User: The target is the CheY-P phosphatase CheC from Alteromonadales.

Target sequence: MNMPLSEEQRDGLQELMNISMGQAANSLARLIETKISLSIPEITSVSPNQLNEICNTAHVYRTRQSFLGEIKGEVINLLSPQGLQEIAELMDYDSPLDDSDLNEVLLDLSNILAGACLNGFSSQLELKTSLTMPTIYKHQLSDDIAEWKTTLVMKIAFIIESIAFDSRVIICLDEKSIKTVIQKLNAMLGIED

Starting nanobody, numbered sequentially like the target: QVQLQESGGGSVQAGGSLKLSCAASGRPISRLNIGWFRQAPGQDREFVATILYADNTYYADSVKGRFTISRDNAKNTGYLQMNSLKPEDTAVYYCAARKSGIDFTVDKIDYWGQGTQVTVSS

Folding the sequences together gives this model.
């Protein structure tokens, strides 16, 4: 493992992810007034091929948002088709959904989940970021993501069991951003080299 | 039934600041995605900024770093703080809202305010 996290660094990053994803879940839960369960965050280093496989997961809707600033990367959201009609109704979309409304629901959900999560994560580390609007993609992602050599991937699932909905938020950091995050994390934990 | 009323427009010198307000009625502002558009003479309405659910904000490139959108749910009011104003910021500014959806193109807007004039002199 070329850039391994120590157990203390991994545990600290996992806790930041839990806090940030909890804030995102609370924002969505407040809007739709429904219980949202979270998975345990997964933190892995992936190759370009592994990233491409994750980003092109079959049988889900897929969105992406770029973020820039003191750290750079992508937020990928993989959303189950199950439960989307029910969530859309809870979000005051008219029923039944046409295809245009479905796309807007996907983007609306992605904005809530990715935005609150990234903002919470960045704020905890005192890093300034800006997030672009989400877009839907149906084919392989653009060449710029595929050309990243090594990416730290932080994955968490948001689950609403009552309607069989799940969404997987995947935060992808480039190598420079990984170093920045580790430096800030060490400062928070009081870790010296 | 949702109504939006802008205030705070006026004339300022270049480099000055103004704060626009958008008072909402008929629906809690926490249940709206709020934005601002502007229209200069002879031009189409152009997007300026939006504040979406979870207080996520997005800005047109021409105003990034100078304008800040915010809202106060207790007062049911949205705000646009405009700093470092330039003559090209001269326009009628419109508060806009959607009850759901994040696409802030003109055709998608559910509710419009009446507009407030901002004039920036050199």
């Amino acid at each position: 493992m070329n850039m391994p996290l120590s157990e203390e660094q991994r545990d600290g990053l996992q806790e930041l992810m839990n806090i940030s994803m909890g804030q995102a879940a609370n924002s969505l839960a407040r809007l739709i007034e429904t219980k949202i369960s979270l998975s345990i965050p997964e933190i892995t280093s992936v190759s370009p091929n592994q990233l491409n496989e994750i980003c092109n997961t079959a049988h889900v809707y897929r969105t992406r948002q770029s973020f820039l600033g003191e750290i750079k990367g992508e937020v990928i959201n993989l959303l189950s088709p199950q439960g989307l009609q029910e969530i859309a109704e809870l979000m005051d979309y008219d029923s039944p959904l046409d295809d245009s409304d479905l796309n807007e629901v996907l983007l609306d959900l992605s904005n809530i989940l990715a935005g609150a999560c990234l903002n919470g994560f960045s704020s905890q580390l005192e890093l300034k970021t800006s997030l672009t609007m989400p877009t839907i993609y149906k084919h392989q992602l653009s060449d710029d993501i595929a050309e990243w050599k090594t990416t730290l991937v932080m994955k968490i699932a948001f689950i609403i069991e009552s309607i069989a909905f799940d969404s997987r938020v995947i935060i992808c950091l480039d190598e420079k951003s990984i170093k920045t995050v580790i430096q800030k994390l060490n400062a928070m934990l009081g870790i010296e080299d | 039934q949702v109504q939006l009323q802008e205030s705070g427009g006026g004339s300022v010198q270049a480099g000055g600041s103004l704060k626009l307000s958008c008072a909402a009625s008929g629906r809690p502002i926490s249940r709206l995605n709020i934005g601002w558009f502007r229209q200069a003479p002879g031009q189409d309405r152009e997007f300026v900024a939006t504040i979406l659910y979870a207080d996520n904000t997005y800005y047109a490139d021409s105003v990034k770093g100078r304008f800040t959108i915010s809202r106060d749910n207790a007062k049911n009011t949205g705000y646009l703080q405009m700093n470092s104003l330039k003559p090209e910021d001269t326009a009628v500014y419109y508060c806009a809202a959607r009850k759901s959806g994040i696409d802030f193109t003109v055709d998608k807007i559910d509710y419009w305010g009446q507009g407030t004039q901002v004039t920036v002199s050199s």

All structures and binding outcomes here are computational estimates, and none has been measured.

Could G101W in the binder weaken the interaction?

Reply: Yes, it likely weakens it greatly. G101, in CDR3, makes backbone hydrogen bonds to the target's Y93 and D108. With tryptophan there, the complex cannot be modelled reliably. The loop probably lies too close to the target to admit a large ring. The starting sequence remains the working design.

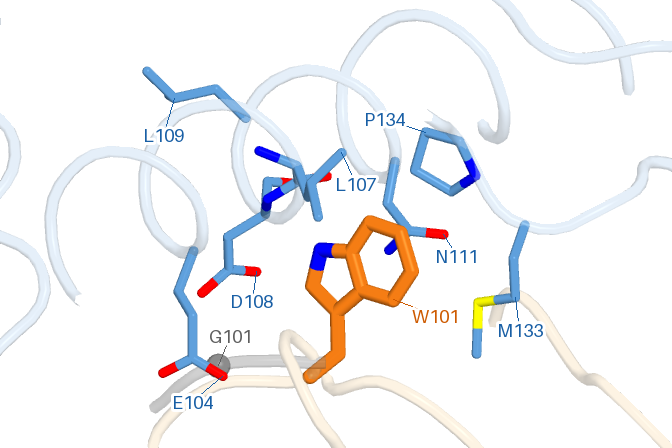
G101W laid onto the earlier design's pose, with the old side chain gray, the new one orange and target residues, including E104, D108 and N111, blue. The close-ups each come from a single predicted structure, whose polar contacts are dashed; some don't hold up in repeat predictions, and the text doesn't count them.

User: What happens to affinity with I34V?

Reply: Predicted affinity holds steady. Neither isoleucine nor the slightly smaller valine makes lasting contact with the target from this CDR1 position, so the mutation is set aside.

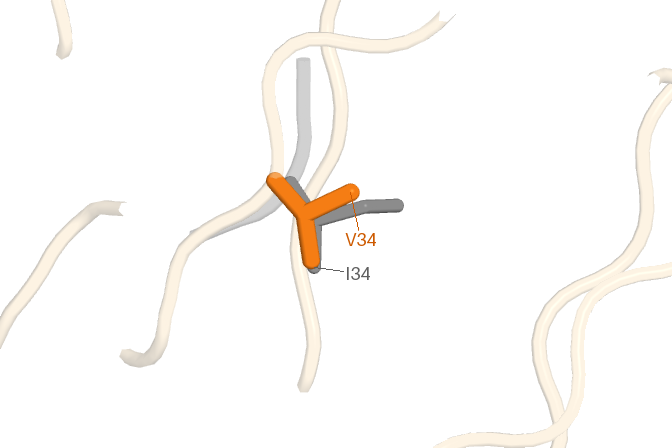
I34V, with no target residue near enough to draw.

User: Is Y53F an upgrade?

Reply: Yes, a predicted upgrade, and it enters the working design. In CDR2, Y53 rests against the target's L31 and I112. Phenylalanine keeps those contacts, reaches target D108 and adds a backbone hydrogen bond to target N111. Elsewhere, binder S100 bonds to the backbone of target M91, and binder K108 forms a salt bridge with target E104. Removing the hydroxyl probably lets the ring settle better on this hydrophobic patch.

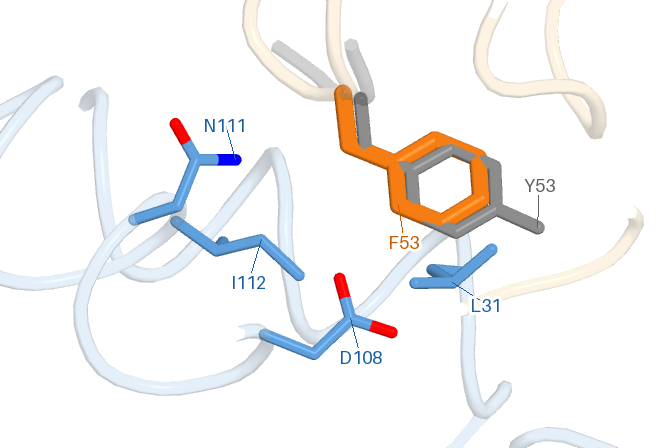
Y53F with target L31, D108, N111 and I112.

User: Is the binder's S100A variant worse than the working design?

Reply: No, it is predicted to bind better, so it is kept. This CDR3 residue gives up its hydrogen bond to the backbone of target M91 but stays against target Y93. That bond may be worth little, with a methyl group better suited to the neighboring aromatic ring.

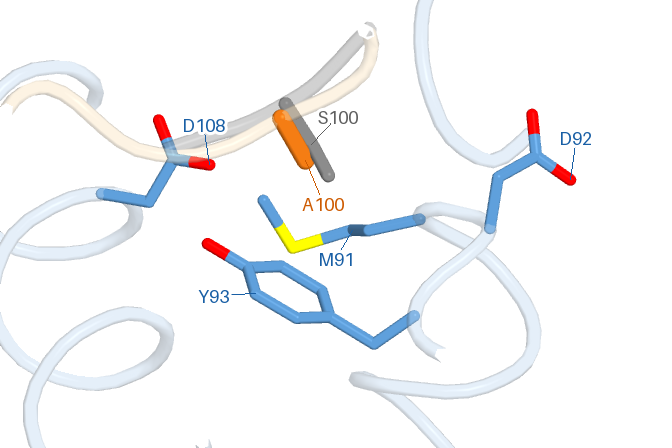
S100A with target M91, D92, Y93 and D108.

User: Estimate whether F53L/N56L/K108N improves, impairs or maintains binding.

Reply: It likely impairs binding severely, and no dependable binding arrangement emerges. The mutations remove the F53 ring, the side-chain hydrogen bonds from CDR2's N56 to target N111 and N119, and the salt bridge from CDR3's K108 to target E104. Their separate costs are unknown, and the working design stands.

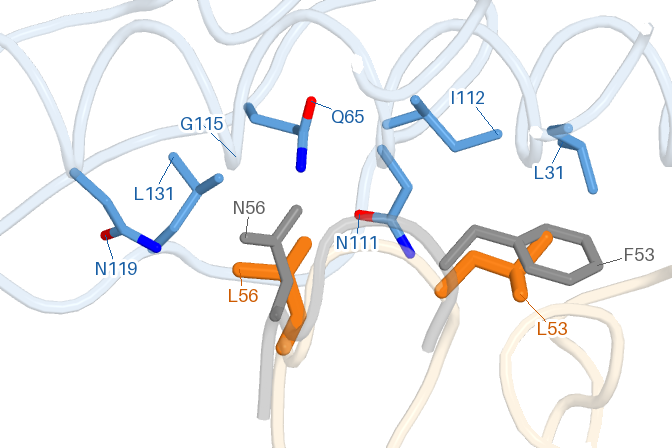
N56L and F53L with target L31, N111, I112, G115 and N119.

User: Could G101W weaken the interaction now that F53 and A100 are in place?

Reply: Yes, a large loss is expected again, so glycine stays. Its backbone still bonds to target Y93 and D108, whereas the tryptophan variant has no credible docked structure. The neighboring changes apparently make no room for it.

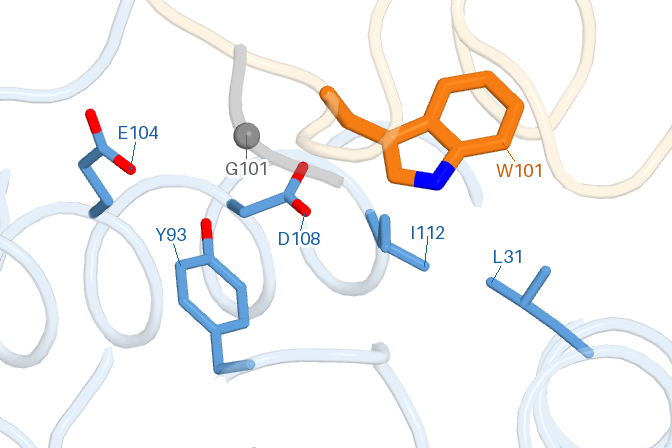
G101W with target L31, Y93, E104, D108 and I112.

User: What does I34V do to affinity in this background?

Reply: Predicted affinity is again about the same. Both side chains stay out of the interface, and the working design keeps isoleucine.

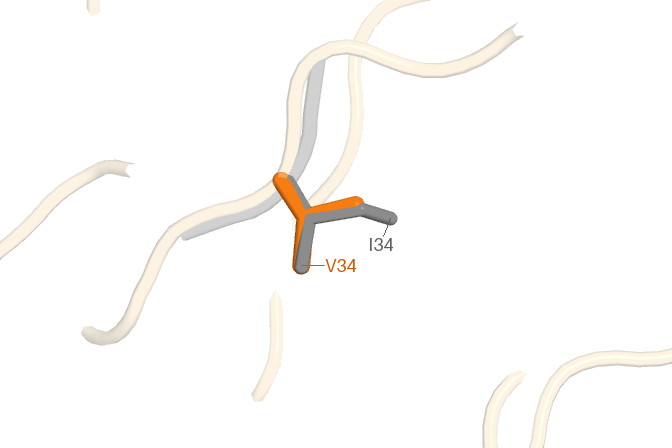
I34V, without any target residue in drawing range.

User: Is F53H/Y58N/I102P an upgrade?

Reply: No, it is a steep predicted downgrade, with the binder's placement left uncertain. In the working design, CDR2's Y58 lies on target T132 and M133, while CDR3's I102 nestles among target L107, D108, N111, M133 and P134. Positions 53 and 58 become more polar, and proline constrains the loop at 102. Any of these could contribute, and none is kept.

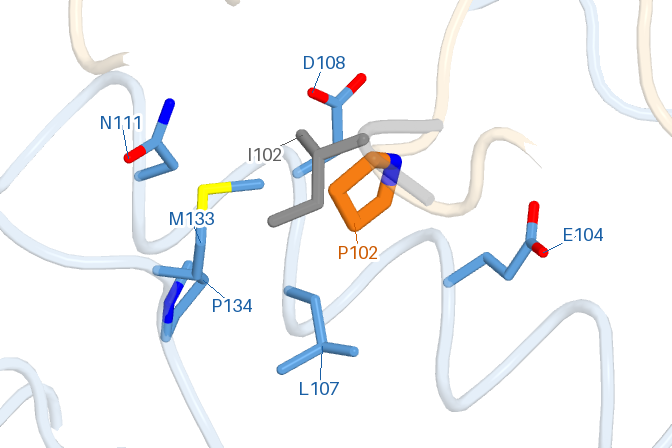
I102P with target E104, L107, D108, N111, M133 and P134.

User: Is the F53M variant worse at binding?

Reply: Yes, far worse in the prediction. Methionine still touches target L31 and I112, but loses the contact with D108 and the backbone bond to N111. Binder R31 and N56 also lose hydrogen bonds to the target's backbone, although A54 and Y58 find new ones. Hydrophobicity alone seems insufficient, and a flat, rigid ring may help position the surrounding loops. F53 stays.

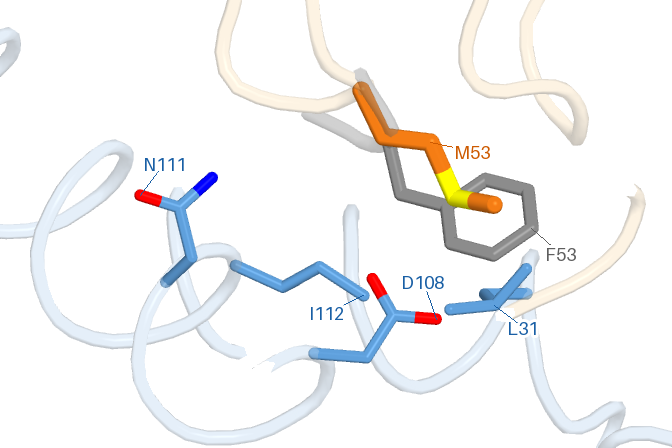
F53M with target L31, D108, N111 and I112.

User: Estimate the effect of L52F/I102R/K108L on binding.

Reply: It likely impairs binding badly, leaving no trustworthy model of the complex. CDR2's L52 normally sits against target N111 and M133, which binder I102 also touches. A larger ring and a charged arginine could crowd that shared surface, while K108L removes the salt bridge to target E104. All are dropped, without a clear culprit.

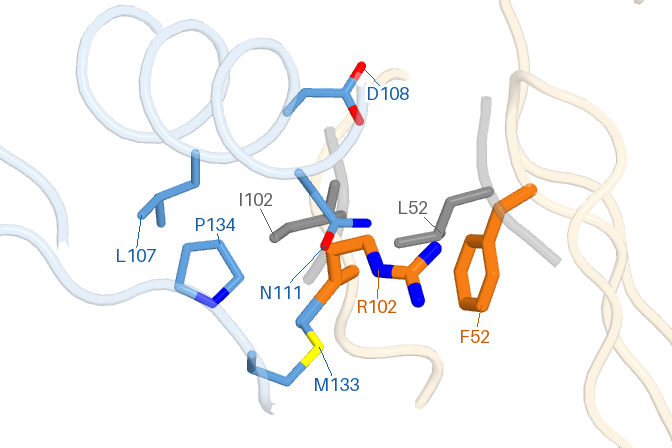
I102R and L52F with target L107, D108, N111, M133 and P134.

User: Could R31S/Y58I/G101K weaken the interaction?

Reply: Yes, it likely weakens it sharply, and the working design is unchanged. CDR1's R31 bonds to the backbone of target L31 and pairs with target D92, and serine does neither. I58 keeps target M133 but loses T132. K101 leans on target Y93 and D108 without glycine's backbone bonds. The binder shifts, and a new salt bridge from its K99 to target D92 apparently cannot compensate.

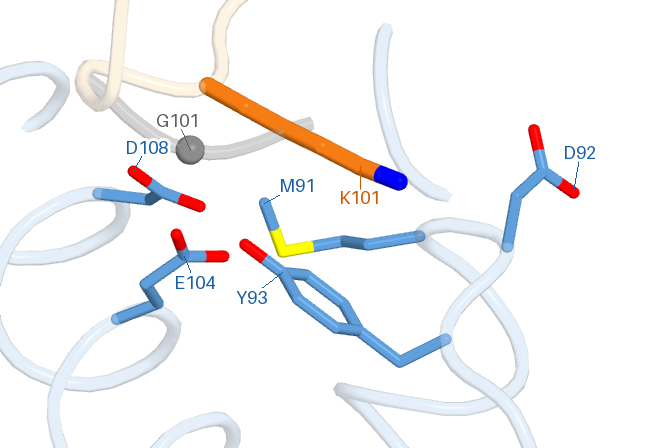
G101K with target M91, D92, Y93, E104 and D108.

User: What happens to affinity with T50V?

Reply: Predicted affinity falls a long way, so threonine stays. This CDR2 residue only grazes target M133, and valine makes no persistent contact, which hardly explains the drop. Elsewhere, despite some gains, binder R31 loses its bond to target L31, F53 leaves target D108, and K108 separates from target E104. The threonine hydroxyl may support the binder's own loop structure.

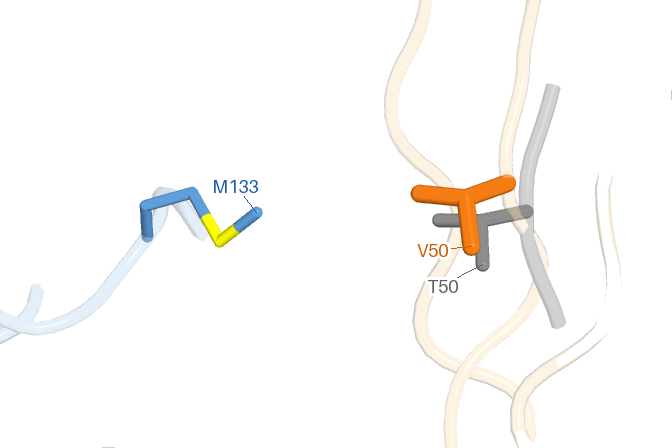
T50V with target M133.

User: Is N33H an upgrade?

Reply: No, a predicted downgrade, and it is not kept. In CDR1, N33 just brushes target D108, while histidine hydrogen-bonds to it. However, binder L52, F53 and I102 all lose contacts with target N111, even as N56 and Y58 gain some. The larger side chain may buy its bond by unsettling the fit around N111.

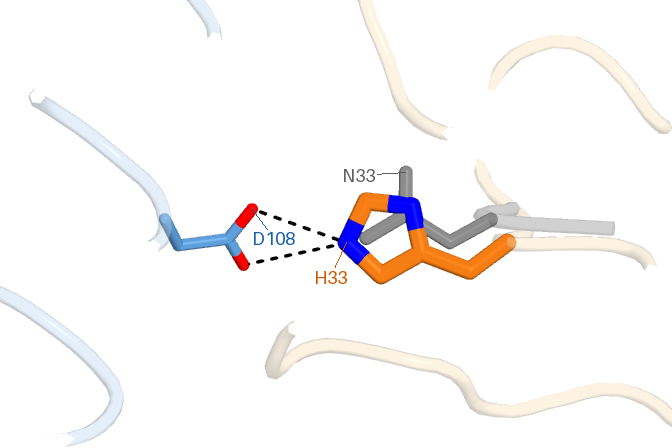
N33H with target D108.

User: Is R31G/F53Q/A54Q worse than the working design?

Reply: Yes, it is predicted to be much worse and is discarded. Binder position 31 loses its links to target L31 and D92, and Q53 holds none of the ring's contacts. In CDR2, A54 only skims the target, while glutamine lies on target G115 and bonds to N119. That gain comes with a shifted binder whose R27, in CDR1, no longer pairs with target D92.

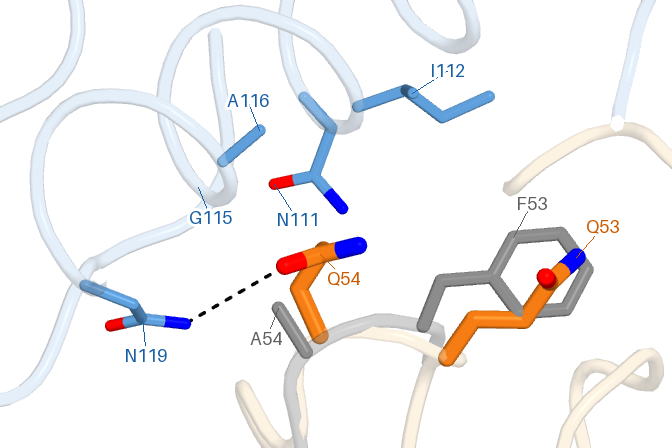
A54Q and F53Q, with the old binder laid onto the new pose, beside target N111, I112, G115, A116 and N119.

User: Estimate whether I34V/R98L/D103T improves, impairs or maintains binding.

Reply: It likely improves binding, and all three mutations join the working design. In CDR3, D103 holds a negative charge near target E104, whereas threonine hydrogen-bonds to E104 through both side chain and backbone. The backbone of binder I102 bonds to it too. L98 gives up arginine's salt bridge to E104, and binder K108 trades its own for a hydrogen bond to target S100. Binder G101 also loses its bond to target D108.

Relief of charge repulsion is a plausible cause. V34 still makes no contact and is neutral alone, but the effects of R98L and D103T cannot be separated.

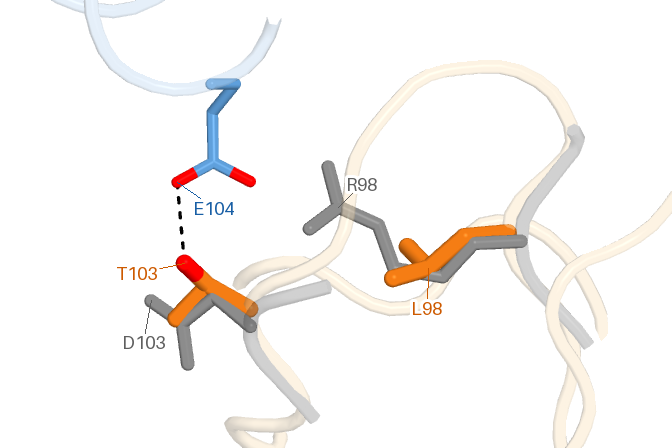
D103T and R98L with target E104.

User: Could F53Y/Y58K/A100S weaken the interaction?

Reply: Yes, it likely weakens it greatly, so it is not adopted. It reverses two earlier gains and replaces the ring at 58. Y53 touches only target I112. K58 retains target M133 but loses T132 and the hydrogen bond that Y58 now makes to target Q65. Binder S100 stays against target Y93, but the binder moves, and its R27 and R31 both part from target D92.

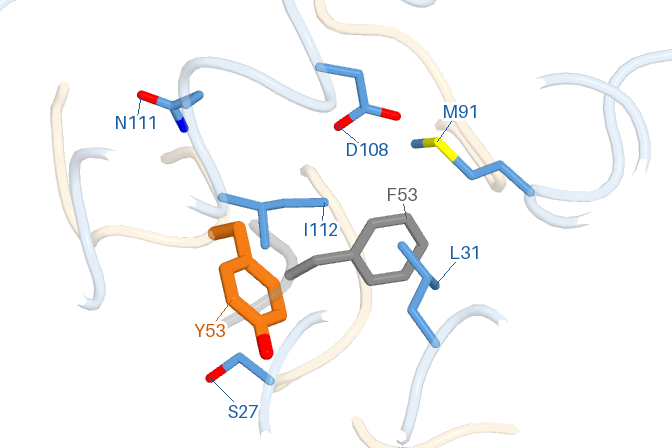
F53Y with target S27, L31, M91, D108, N111 and I112.

User: What happens to affinity with F53R/Y58K/G101L?

Reply: Predicted affinity drops steeply, and the working design stands. R53 forms a salt bridge with target D108 and keeps I112, but leaves L31 and N111. K58 scarcely reaches target M133. L101 touches target E104 and lacks glycine's backbone bond to target Y93. The binder is displaced, suggesting that the new charge pair cannot make up for the lost fit.

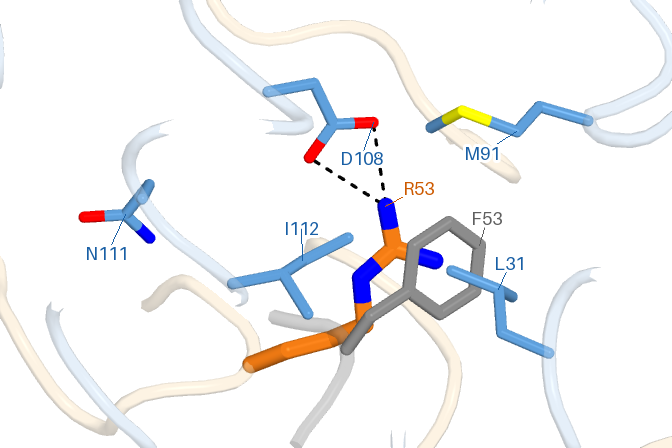
F53R with target L31, M91, D108, N111 and I112.

User: Is I102N an upgrade?

Reply: No, it is a major predicted downgrade, and isoleucine stays. Binder I102 fits among target L107, D108, N111 and M133, with its backbone bonded to E104. Asparagine is similar in size but polar, and the variant cannot be placed with confidence. This site probably needs a branched hydrophobic side chain, consistent with the losses in the combinations containing proline or arginine.

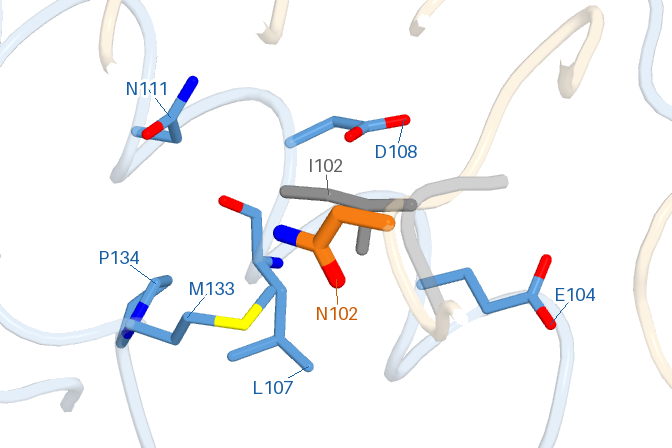
I102N with target E104, L107, D108, N111, M133 and P134.

User: Which design is best overall, and what does this target want?

Reply: The best carries I34V/Y53F/R98L/S100A/D103T. It is predicted to bind far better than the start, with a confidently modelled interface.

Final sequence: QVQLQESGGGSVQAGGSLKLSCAASGRPISRLNVGWFRQAPGQDREFVATILFADNTYYADSVKGRFTISRDNAKNTGYLQMNSLKPEDTAVYYCAALKAGITFTVDKIDYWGQGTQVTVSS

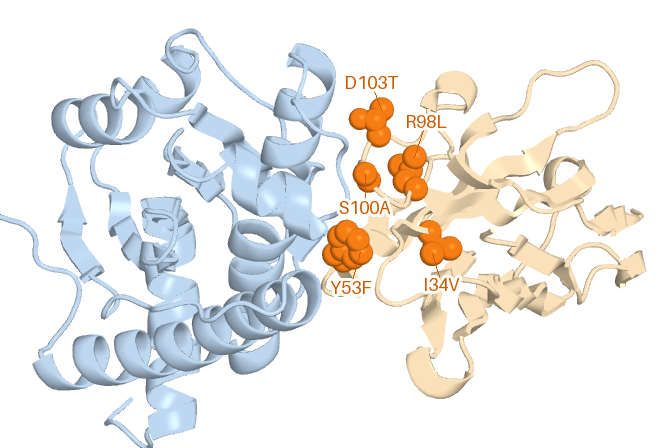
The final complex, with the target pale blue, the binder pale orange and side chains that differ from the start shown as orange spheres.

The predictions favor a close fit around the target's helical residues L107, D108, N111 and I112. The clearest preferences in the binder are phenylalanine at 53 against target L31 and I112, isoleucine at 102 against target L107 and M133, glycine at 101 and alanine at 100 beside target Y93, and threonine at 50.

In the modelled interface, binder L52 and Y58 cover target M133, N56 bonds to target N111 and N119, and R27 and R31 pair with target D92, though none of these is varied alone. Near target E104, the predictions favor a neutral hydrogen-bonding T103, in the company of L98. Position 34 accepts isoleucine or valine.

They argue against bulk at binder position 101, polarity at 102, loss of the ring at 53 and histidine at 33. A new hydrogen bond or salt bridge is not expected to pay off here if it disturbs the surrounding fit.